The binder covers a helical surface of the Muts2 protein. A hydrophobic patch of alanine, isoleucine, leucine and methionine runs across it, with histidine, arginine and lysine along one edge and aspartates toward the other end.

Target sequence, possibly a single domain of the protein: MASASMSPLMAMRFSGVNKTVTSEDPQKAKREAAKKIYQDAQEHVARAETIIEKALIDLKRLKEDPLDSKEAGSEELRKAITRDTEIIIGLMEAGREGYRQRCSQAEFNYRQAGGVIAPDGTLP

Starting design, a 91-residue minibinder: MSREDRKELRELLLELYRLGRSPSSERSFEEIFERMEEIARKAEGFEDWILAVIVLVIKRRLLRMRRRGEESRDARRYFRRMIRFVSDLLR

Backbone model:
């Protein structure tokens, strides 16, 4: 017959298994939130990189091969389009940088909540 | 910005293009730009923000062209080119 005298205090010591299984650090919720913010911002960065690449290709074509030789004699128009395309690209690059900064802040928050950044840069 | 808002913004760009080819529209450039700016203030995320930026850049250019007395033919050509650019970027 196993001893029935296992005290409530000893039972609490052995319930460390329960503590290990059921205990969640409040910091885990913070890590998950930071990870979500990071992932969302990274998607915006990736989309911005795609759009900026398309815009740079268009700008290169505009500079190397006048886009409408059929509209001859409008050098001022070509310059206006070129300059405004450059301005738009610069603003898109600024927007991308904003999302990159959001990624960095989320990464910092993840570490502050006890997270360890993987060598490949992911937030496991 | 809702899906309906994006559709309306694209339709307003098309209206500007048509106005540039034939000045028989009931709305002026100013009225169209004001509606586009109103929609752009609802921007959420990068794609919406890019549309808002492009609207503002186009408006700035066209107002400058008008102040300088530049030909409306050049304004219409500018519009056509920039609208194609926007469409290609955002598919």
């Amino acid at each position: 017959m196993a001893s029935a005298s296992m005290s409530p205090l000893m039972a609490m010591r052995f319930s460390g298994v329960n503590k290990t299984v059921t205990s969640e650090d409040p910091q885990k919720a913070k890590r998950e939130a930071a990870k979500k913010i990071y992932q969302d911002a990274q998607e915006h960065v990736a989309r911005a990189e795609t759009i900026i690449e398309k815009a740079l290709i268009d700008l290169k074509r505009l500079k190397e091969d006048p886009l409408d030789s059929k509209e001859a004699g409008s050098e001022e128009l070509r310059k206006a389009i070129t300059r405004d395309t450059e301005i738009i690209i610069g603003l898109m690059e600024a927007g991308r940088e904003g999302y990159r900064q959001r990624c960095s802040q989320a990464e910092f928050n993840y570490r502050q909540a006890g997270g360890v950044i993987a060598p490949d840069g992911t937030l496991p | 910005m809702s899906r309906e808002d994006r559709k309306e913004l694209r339709e307003l760009l098309l209206e500007l293009y048509r106005l540039g080819r034939s000045p028989s529209s009931e709305r002026s450039f100013e009225e169209i730009f004001e509606r586009m700016e109103e929609i752009a203030r609802k921007a959420e995320g990068f794609e919406d923000w890019i549309l808002a930026v492009i609207v503002l850049v186009i408006k700035r250019r066209l107002l400058r062209m008008r102040r300088r007395g530049e030909e409306s033919r050049d304004a219409r050509r500018y519009f056509r080119r920039m609208i194609r650019f926007v469409s290609d970027l955002l598919r």

All structures and binding outcomes here are a model's predictions, not measurements. Each variant is made from the incumbent, the best design so far.

## Variant 1: R91N

The binder's terminal Arg91 only grazes target Arg47 and Lys54. R91N is predicted to leave binding about the same, and the incumbent stays. Asn91 still brushes target Lys54, so the arginine probably adds little.

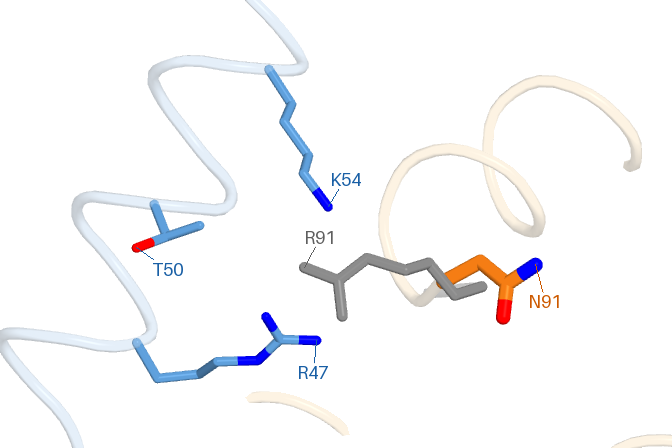
R91N near target Arg47, Thr50 and Lys54, with the old side chain gray, the new one orange and target residues blue. The close-ups each come from a single predicted structure, whose polar contacts are dashed; a bond that most other predictions lack is treated as absent in the text.

## Variant 2: F46E, M82L, R91N

Phe46, on binder helix 2, lies against target Ala48, Ile51, Met92, Gly95 and Tyr99. Met82, on binder helix 4, skims target Ile81, Thr85 and Ile88, and R91N recurs. The variant is expected to be a far weaker binder and is dropped.

Glu46 trades the ring's packing for a salt bridge with target Arg102 and a backbone hydrogen bond to His44. Binder Leu82 only brushes target Thr85, and Asn91 has no lasting contact. An acid beside the hydrophobic patch may be costly, as may the branched leucine, but their effects cannot be separated.

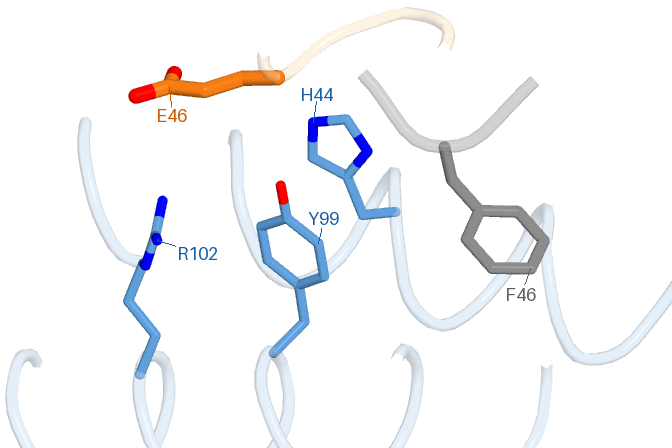
F46E with target His44, Tyr99 and Arg102, the old binder superimposed on the new pose.

## Variant 3: M82W

Binder Met82, in light contact with target Ile81, Thr85 and Ile88, becomes tryptophan. This is predicted to diminish binding sharply, so methionine stays. Trp82 presses against target Asp84, Thr85 and Ile88, but binder Phe85 loses target Thr85 and Ile88, and binder Leu89 loses its packing against Lys54. The bulky indole seems to crowd its neighbours off the surface.

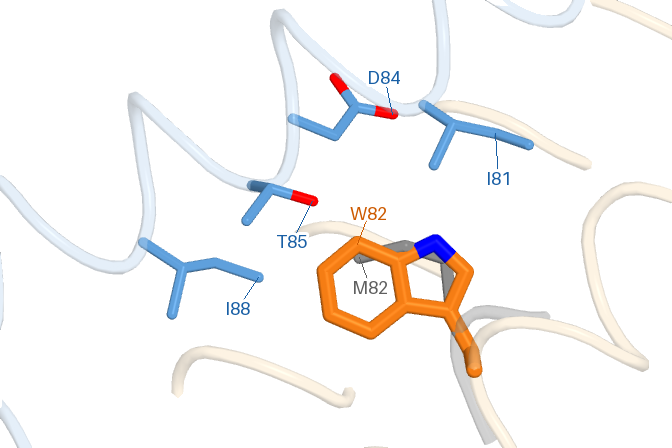
M82W with target Ile81, Asp84, Thr85 and Ile88.

## Variant 4: F46Y

This mutation adds a hydroxyl to the binder ring that sits among target Ala48, Ile51, Met92, Gly95 and Tyr99. It is predicted to boost binding, and the variant becomes the incumbent. Tyr46 keeps those contacts, reaches target His44 and hydrogen-bonds to the backbone of Met92. The gain plausibly comes from adding a polar anchor without giving up packing.

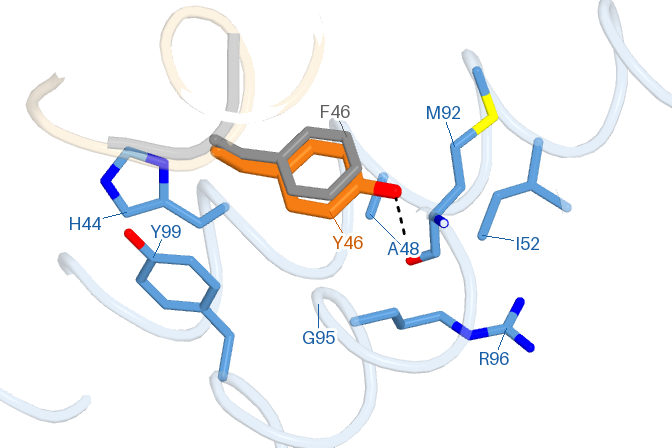
F46Y among target His44, Ala48, Met92, Gly95 and Tyr99.

## Variant 5: Y46L, F85Y, R91N

Leucine replaces binder Tyr46, with its packing and its bond to target Met92. Binder Phe85 rests on target Ala55, Asp58, Thr85 and Ile88, and binder Arg91 has a backbone hydrogen bond to Lys54. With all three mutated, the design is about as likely to bind, by the model, and is not adopted.

Leu46 makes no stable contact, Tyr85 retains target Asp58 and Thr85, and Asn91 grazes Lys54. Binder Asp48 takes over from Glu47 in pairing with target Arg47, while binder Trp49 leaves target Leu91 and gains Ala48 and a hydrogen bond to His44. This rearrangement may compensate for the missing ring.

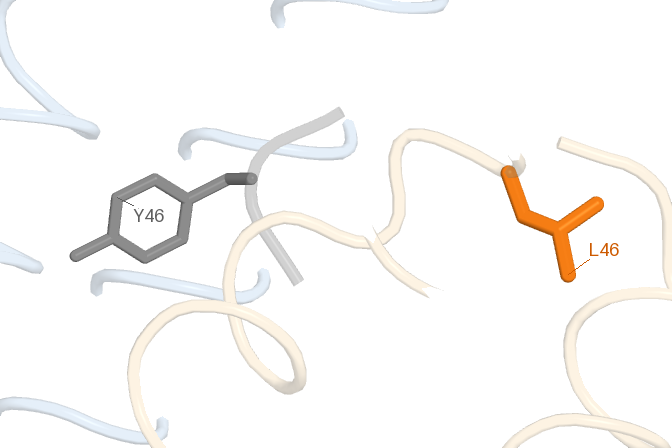
Y46L, the old binder superimposed on the new pose, with no target residue near enough to show.

## Variant 6: R27E, Y46Q, I54A

Binder Arg27 has no lasting target contact, Tyr46 occupies the patch around target Met92, and Ile54, on binder helix 3, rests on target Ile88. The triple mutant is expected to be a stronger binder, and all three mutations carry forward in the new incumbent.

Neither Glu27 nor Gln46 engages the target, while Ala54 still meets Ile88. Binder Asp48 and Trp49 rearrange as in variant 5, and binder Arg60 loses its salt bridge with target Asp84. That rearrangement brought no net gain before, so the contacts do not readily explain this one. A smaller residue at 54 might let the helix settle better, but no mutation is isolated.

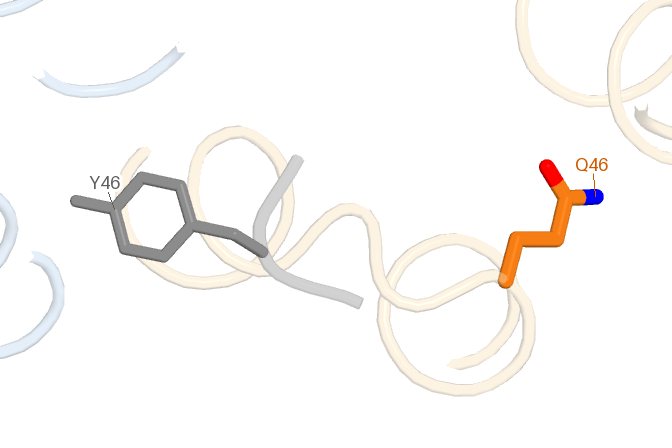
Y46Q, the old binder superimposed on the new pose, with no target residue in drawing range.

## Variant 7: Q46L

Binder Gln46, which has no steady partner on the target, becomes leucine. Predicted binding is essentially unchanged, and glutamine stays. Leu46 is equally disengaged, suggesting that the position matters little in this arrangement.

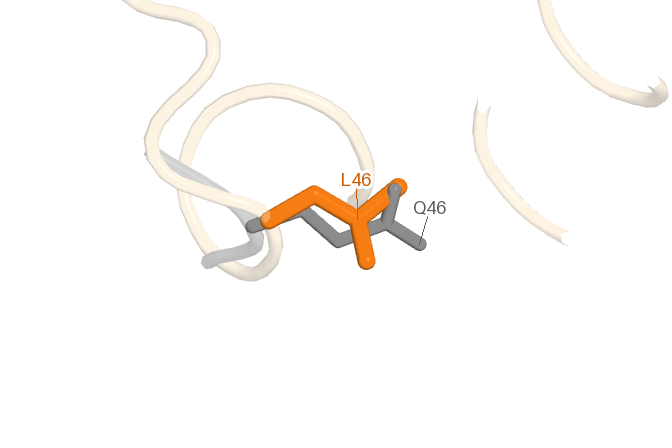
Q46L, with no target residue near enough to show.

## Variant 8: V53A

Val53, on binder helix 3, sits against target Leu91. Trimming it to alanine makes the design less likely to bind, by the model, so valine is kept.

Ala53 hardly reaches Leu91, and binder Trp49 loses target His44, Ala48 and Met92. Binder Phe85 and Leu89 gain target Ile88 and Met92 respectively, but binder Arg6 approaches the like charge of target Arg47. Valine's branched side chain probably both covers the leucine and helps keep the tryptophan seated.

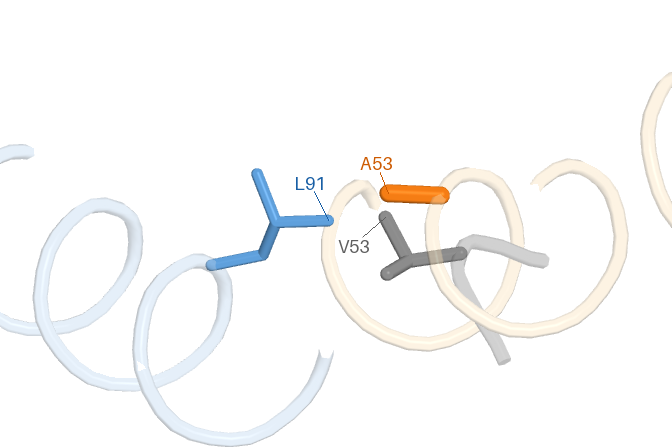
V53A beside target Leu91.

## Variant 9: Y78I

Tyr78, on binder helix 4, lies against target Ala80, Ile81 and Asp84 and hydrogen-bonds to that aspartate. Isoleucine here is predicted to diminish binding greatly and is rejected. The model cannot place this binder reliably, so its contacts are unknown. Losing both the broad ring and the hydroxyl is a likely cause.

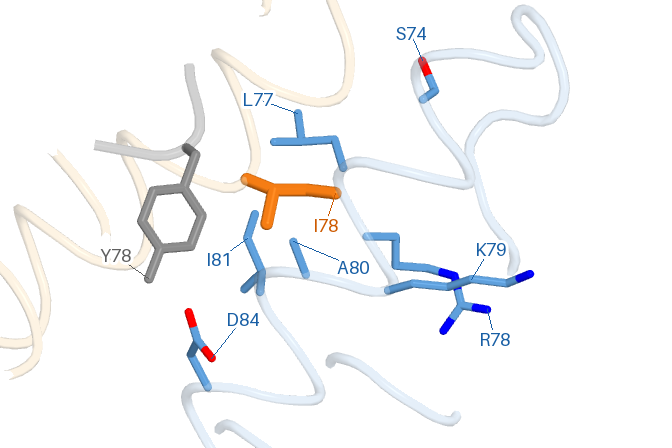
Y78I superimposed on the earlier design's pose, near target Leu77, Ala80, Ile81 and Asp84.

## Variant 10: L14Y

Leu14, on binder helix 1, makes no persistent contact with the target. L14Y is expected to bind about as well, and the incumbent stands. Tyr14 also stays off the interface, which probably explains the tolerance.

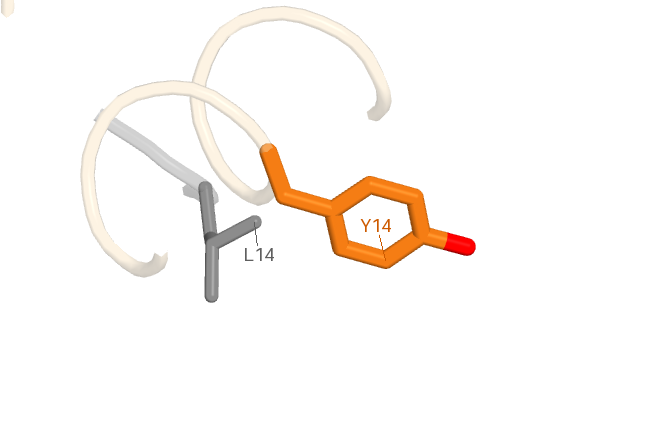
L14Y, with no target residue in drawing range.

## Variant 11: R41A

Arg41, on binder helix 2, has no stable target partner. Replacing it with alanine has little effect on predicted binding and is not carried forward. Ala41 gains no contact, and this positive charge appears dispensable.

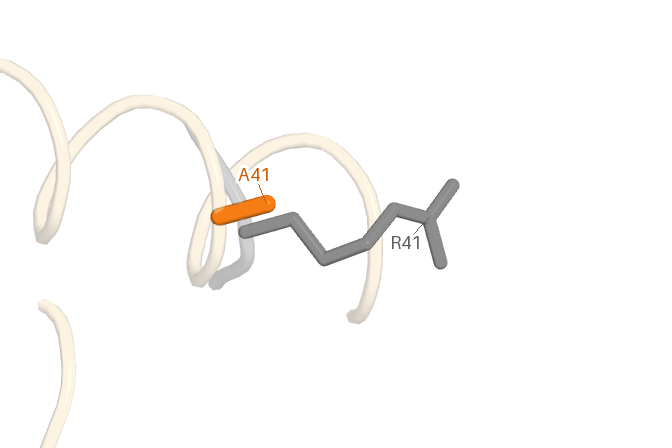
R41A, with no target residue close enough to appear.

## Variant 12: M82P

In the incumbent, binder Met82 nestles against target Ile81 and Asp84. With proline there, the design is far less likely to bind, by the model, and is discarded. Pro82 holds no contact, and the binder takes a different pose. Proline lacks the backbone hydrogen that a helix uses for bonding, so it may distort helix 4.

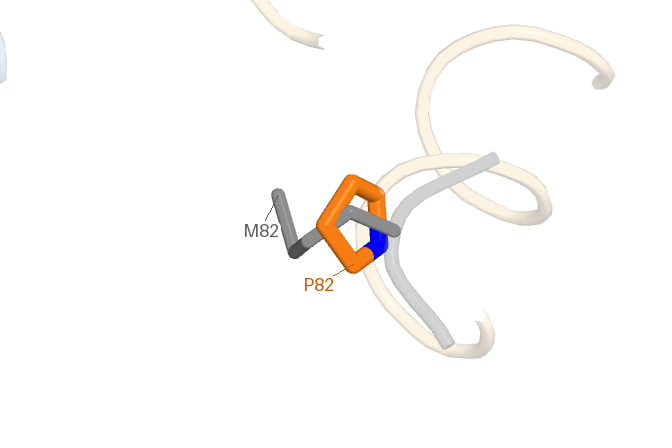
M82P, the old binder superimposed on the new pose, with no target residue near enough to show.

## Variant 13: R91Q

Binder Arg91, now just brushing target Lys54, becomes glutamine. Predicted binding holds level, and the incumbent remains. Gln91 touches Lys54 just as lightly, and binder Trp49 adds packing against target His44. The terminal side chain again seems unimportant.

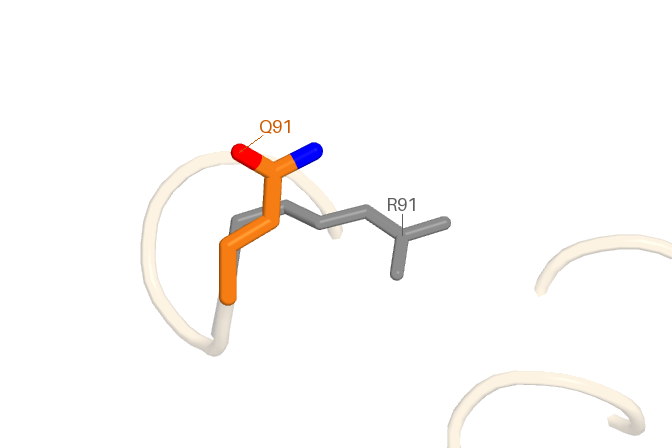
R91Q, with no target residue in drawing range.

## Variant 14: I50M, R81Y, L89F

Binder Ile50 contacts target Ala48, Ile51 and Met92. Binder Arg81 forms a salt bridge with target Asp58 and leans on Ile81. Binder Leu89 covers target Ile51, Lys54 and Ala55, with a backbone hydrogen bond to the lysine. Mutating all three is expected to give a weaker binder, and none is kept.

Met50 extends to target His44 and Arg47. Tyr81 meets target Leu67 and Ile81 but forfeits the salt bridge. Phe89 retains only target Ile51, and its backbone bond moves to Arg47. Binder Trp49 also loses target Ala48, and binder Phe85 loses Thr85. The lost charge pair or a poorer fit of the new side chains could be responsible.

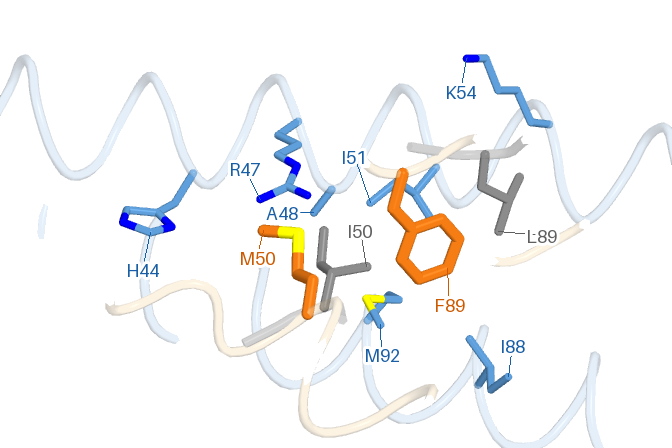
I50M and L89F with target His44, Arg47, Ala48, Ile51, Lys54 and Met92.

## Variant 15: E70A, F85Y, R91N

Binder Glu70 lies in a loop without steady target contact, Phe85 rests on target Ala55, Asp58 and Thr85, and binder Arg91 skims Lys54. The combination is predicted neither to boost nor to diminish binding appreciably, leaving the incumbent in place.

Ala70 and Asn91 are disengaged, and Tyr85 keeps target Asp58 and Thr85. Binder Leu90 gains target Ile51, while binder Arg81 loses its bridge to Asp58. That bridge thus appears replaceable, and tyrosine seems an adequate ring at 85.

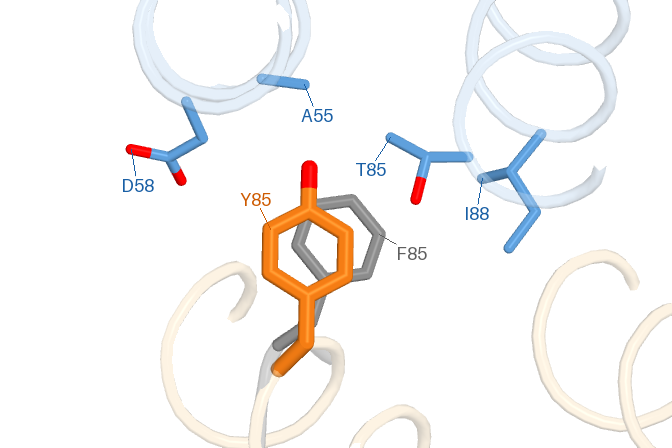
F85Y with target Ala55, Asp58, Thr85 and Ile88.

## Variant 16: W49E, I50L, K59A

Binder Trp49 hydrogen-bonds to target His44 and covers Ala48, Met92, Gly95 and Tyr99. Its neighbour Ile50 meets target Ala48, Ile51 and Met92, while binder Lys59 has no lasting contact. The variant is much less likely to bind, by the model, and is set aside.

Glu49 and Ala59 find no partner, and Leu50 moves to target Leu91 and Ala94 as the pose shifts. Binder Asp48 loses target Arg47, and binder Val57 and Arg61 lose packing against Ile87 and Asp84 respectively. New contacts, including binder Glu47 with target Arg102, do not make up the difference. Replacing an indole with an acid on a hydrophobic patch is the likeliest cause, though it is not tested alone.

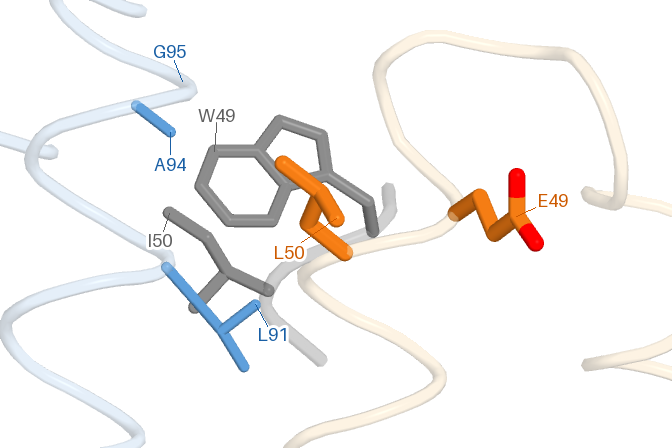
W49E and I50L with target Leu91, Ala94 and Gly95, the old binder superimposed on the new pose.

## Variant 17: I50V, F85S, L90N

Three hydrophobic binder residues become smaller or polar. Ile50 sits on target Ala48, Ile51 and Met92; Phe85 on target Ala55, Asp58 and Thr85; and Leu90 lightly on target Arg47 and Ile51. Together the mutations are predicted to diminish binding severely, and the incumbent is retained. No reliable pose emerges. Removing nonpolar surface from both helices 3 and 4 probably leaves too little to seat the binder, but no single mutation can be blamed.

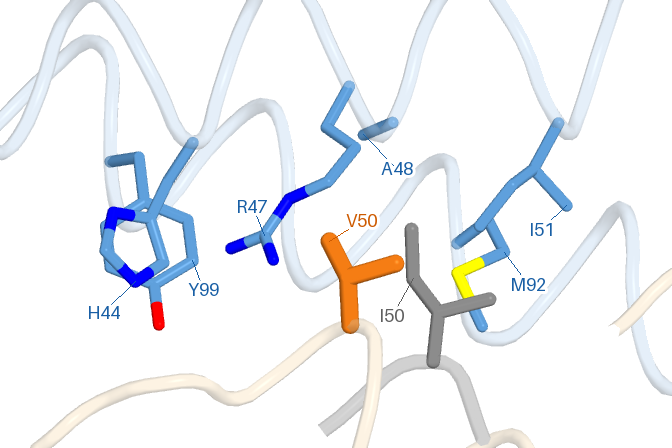
I50V with target His44, Arg47, Ala48, Ile51, Met92 and Tyr99.

## The best design and what the predictions favor

The best design is variant 6: MSREDRKELRELLLELYRLGRSPSSEESFEEIFERMEEIARKAEGQEDWILAVAVLVIKRRLLRMRRRGEESRDARRYFRRMIRFVSDLLR

It differs from the start by R27E, F46Q and I54A, has a confidently modelled interface, and is expected to be a far stronger binder than the starting design.

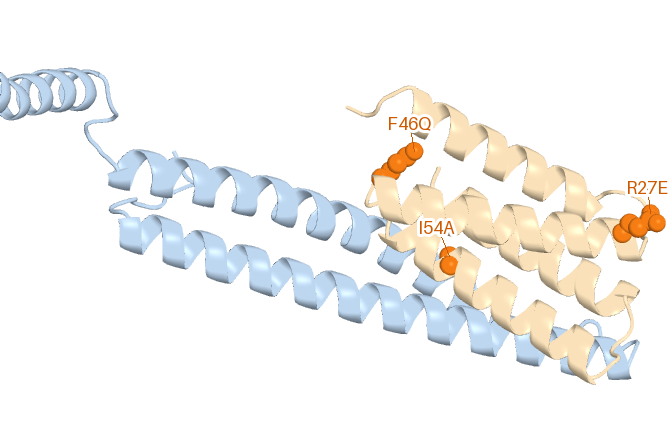
The final complex, with the target pale blue, the binder pale orange and side chains that differ from the start as orange spheres.

The predictions favor an interface carried by binder helices 3 and 4. On helix 3, they favor a large aromatic at 49 and an aliphatic side chain at 50 over the patch around target Ala48 and Met92. Valine does better than alanine at 53 against target Leu91, whereas alanine suffices at 54. Tyrosine beats phenylalanine at binder position 46 when that residue occupies the patch, but the ring appears unnecessary once Trp49 shifts toward target His44 and Ala48.

On helix 4, the predictions favor Tyr78 bonded to target Asp84, a flexible methionine at 82 and an aromatic ring at 85. The best design also has binder Leu89 over target Ile51 and Ala55, and binder Val57 on target Ile87 and Ile88. Binder Asp48, Arg61 and Arg81 pair with target Arg47, Asp84 and Asp58 respectively, although none of these supporting positions is tested alone.

The predictions argue against tryptophan or proline at binder position 82 and isoleucine at 78. More tentatively, because the evidence comes from combined mutations, they disfavor acids at 46 or 49 and stripping hydrophobic bulk from 50, 85 and 90 together. The mutations tried at binder positions 14, 41 and 91 offer no predicted gain.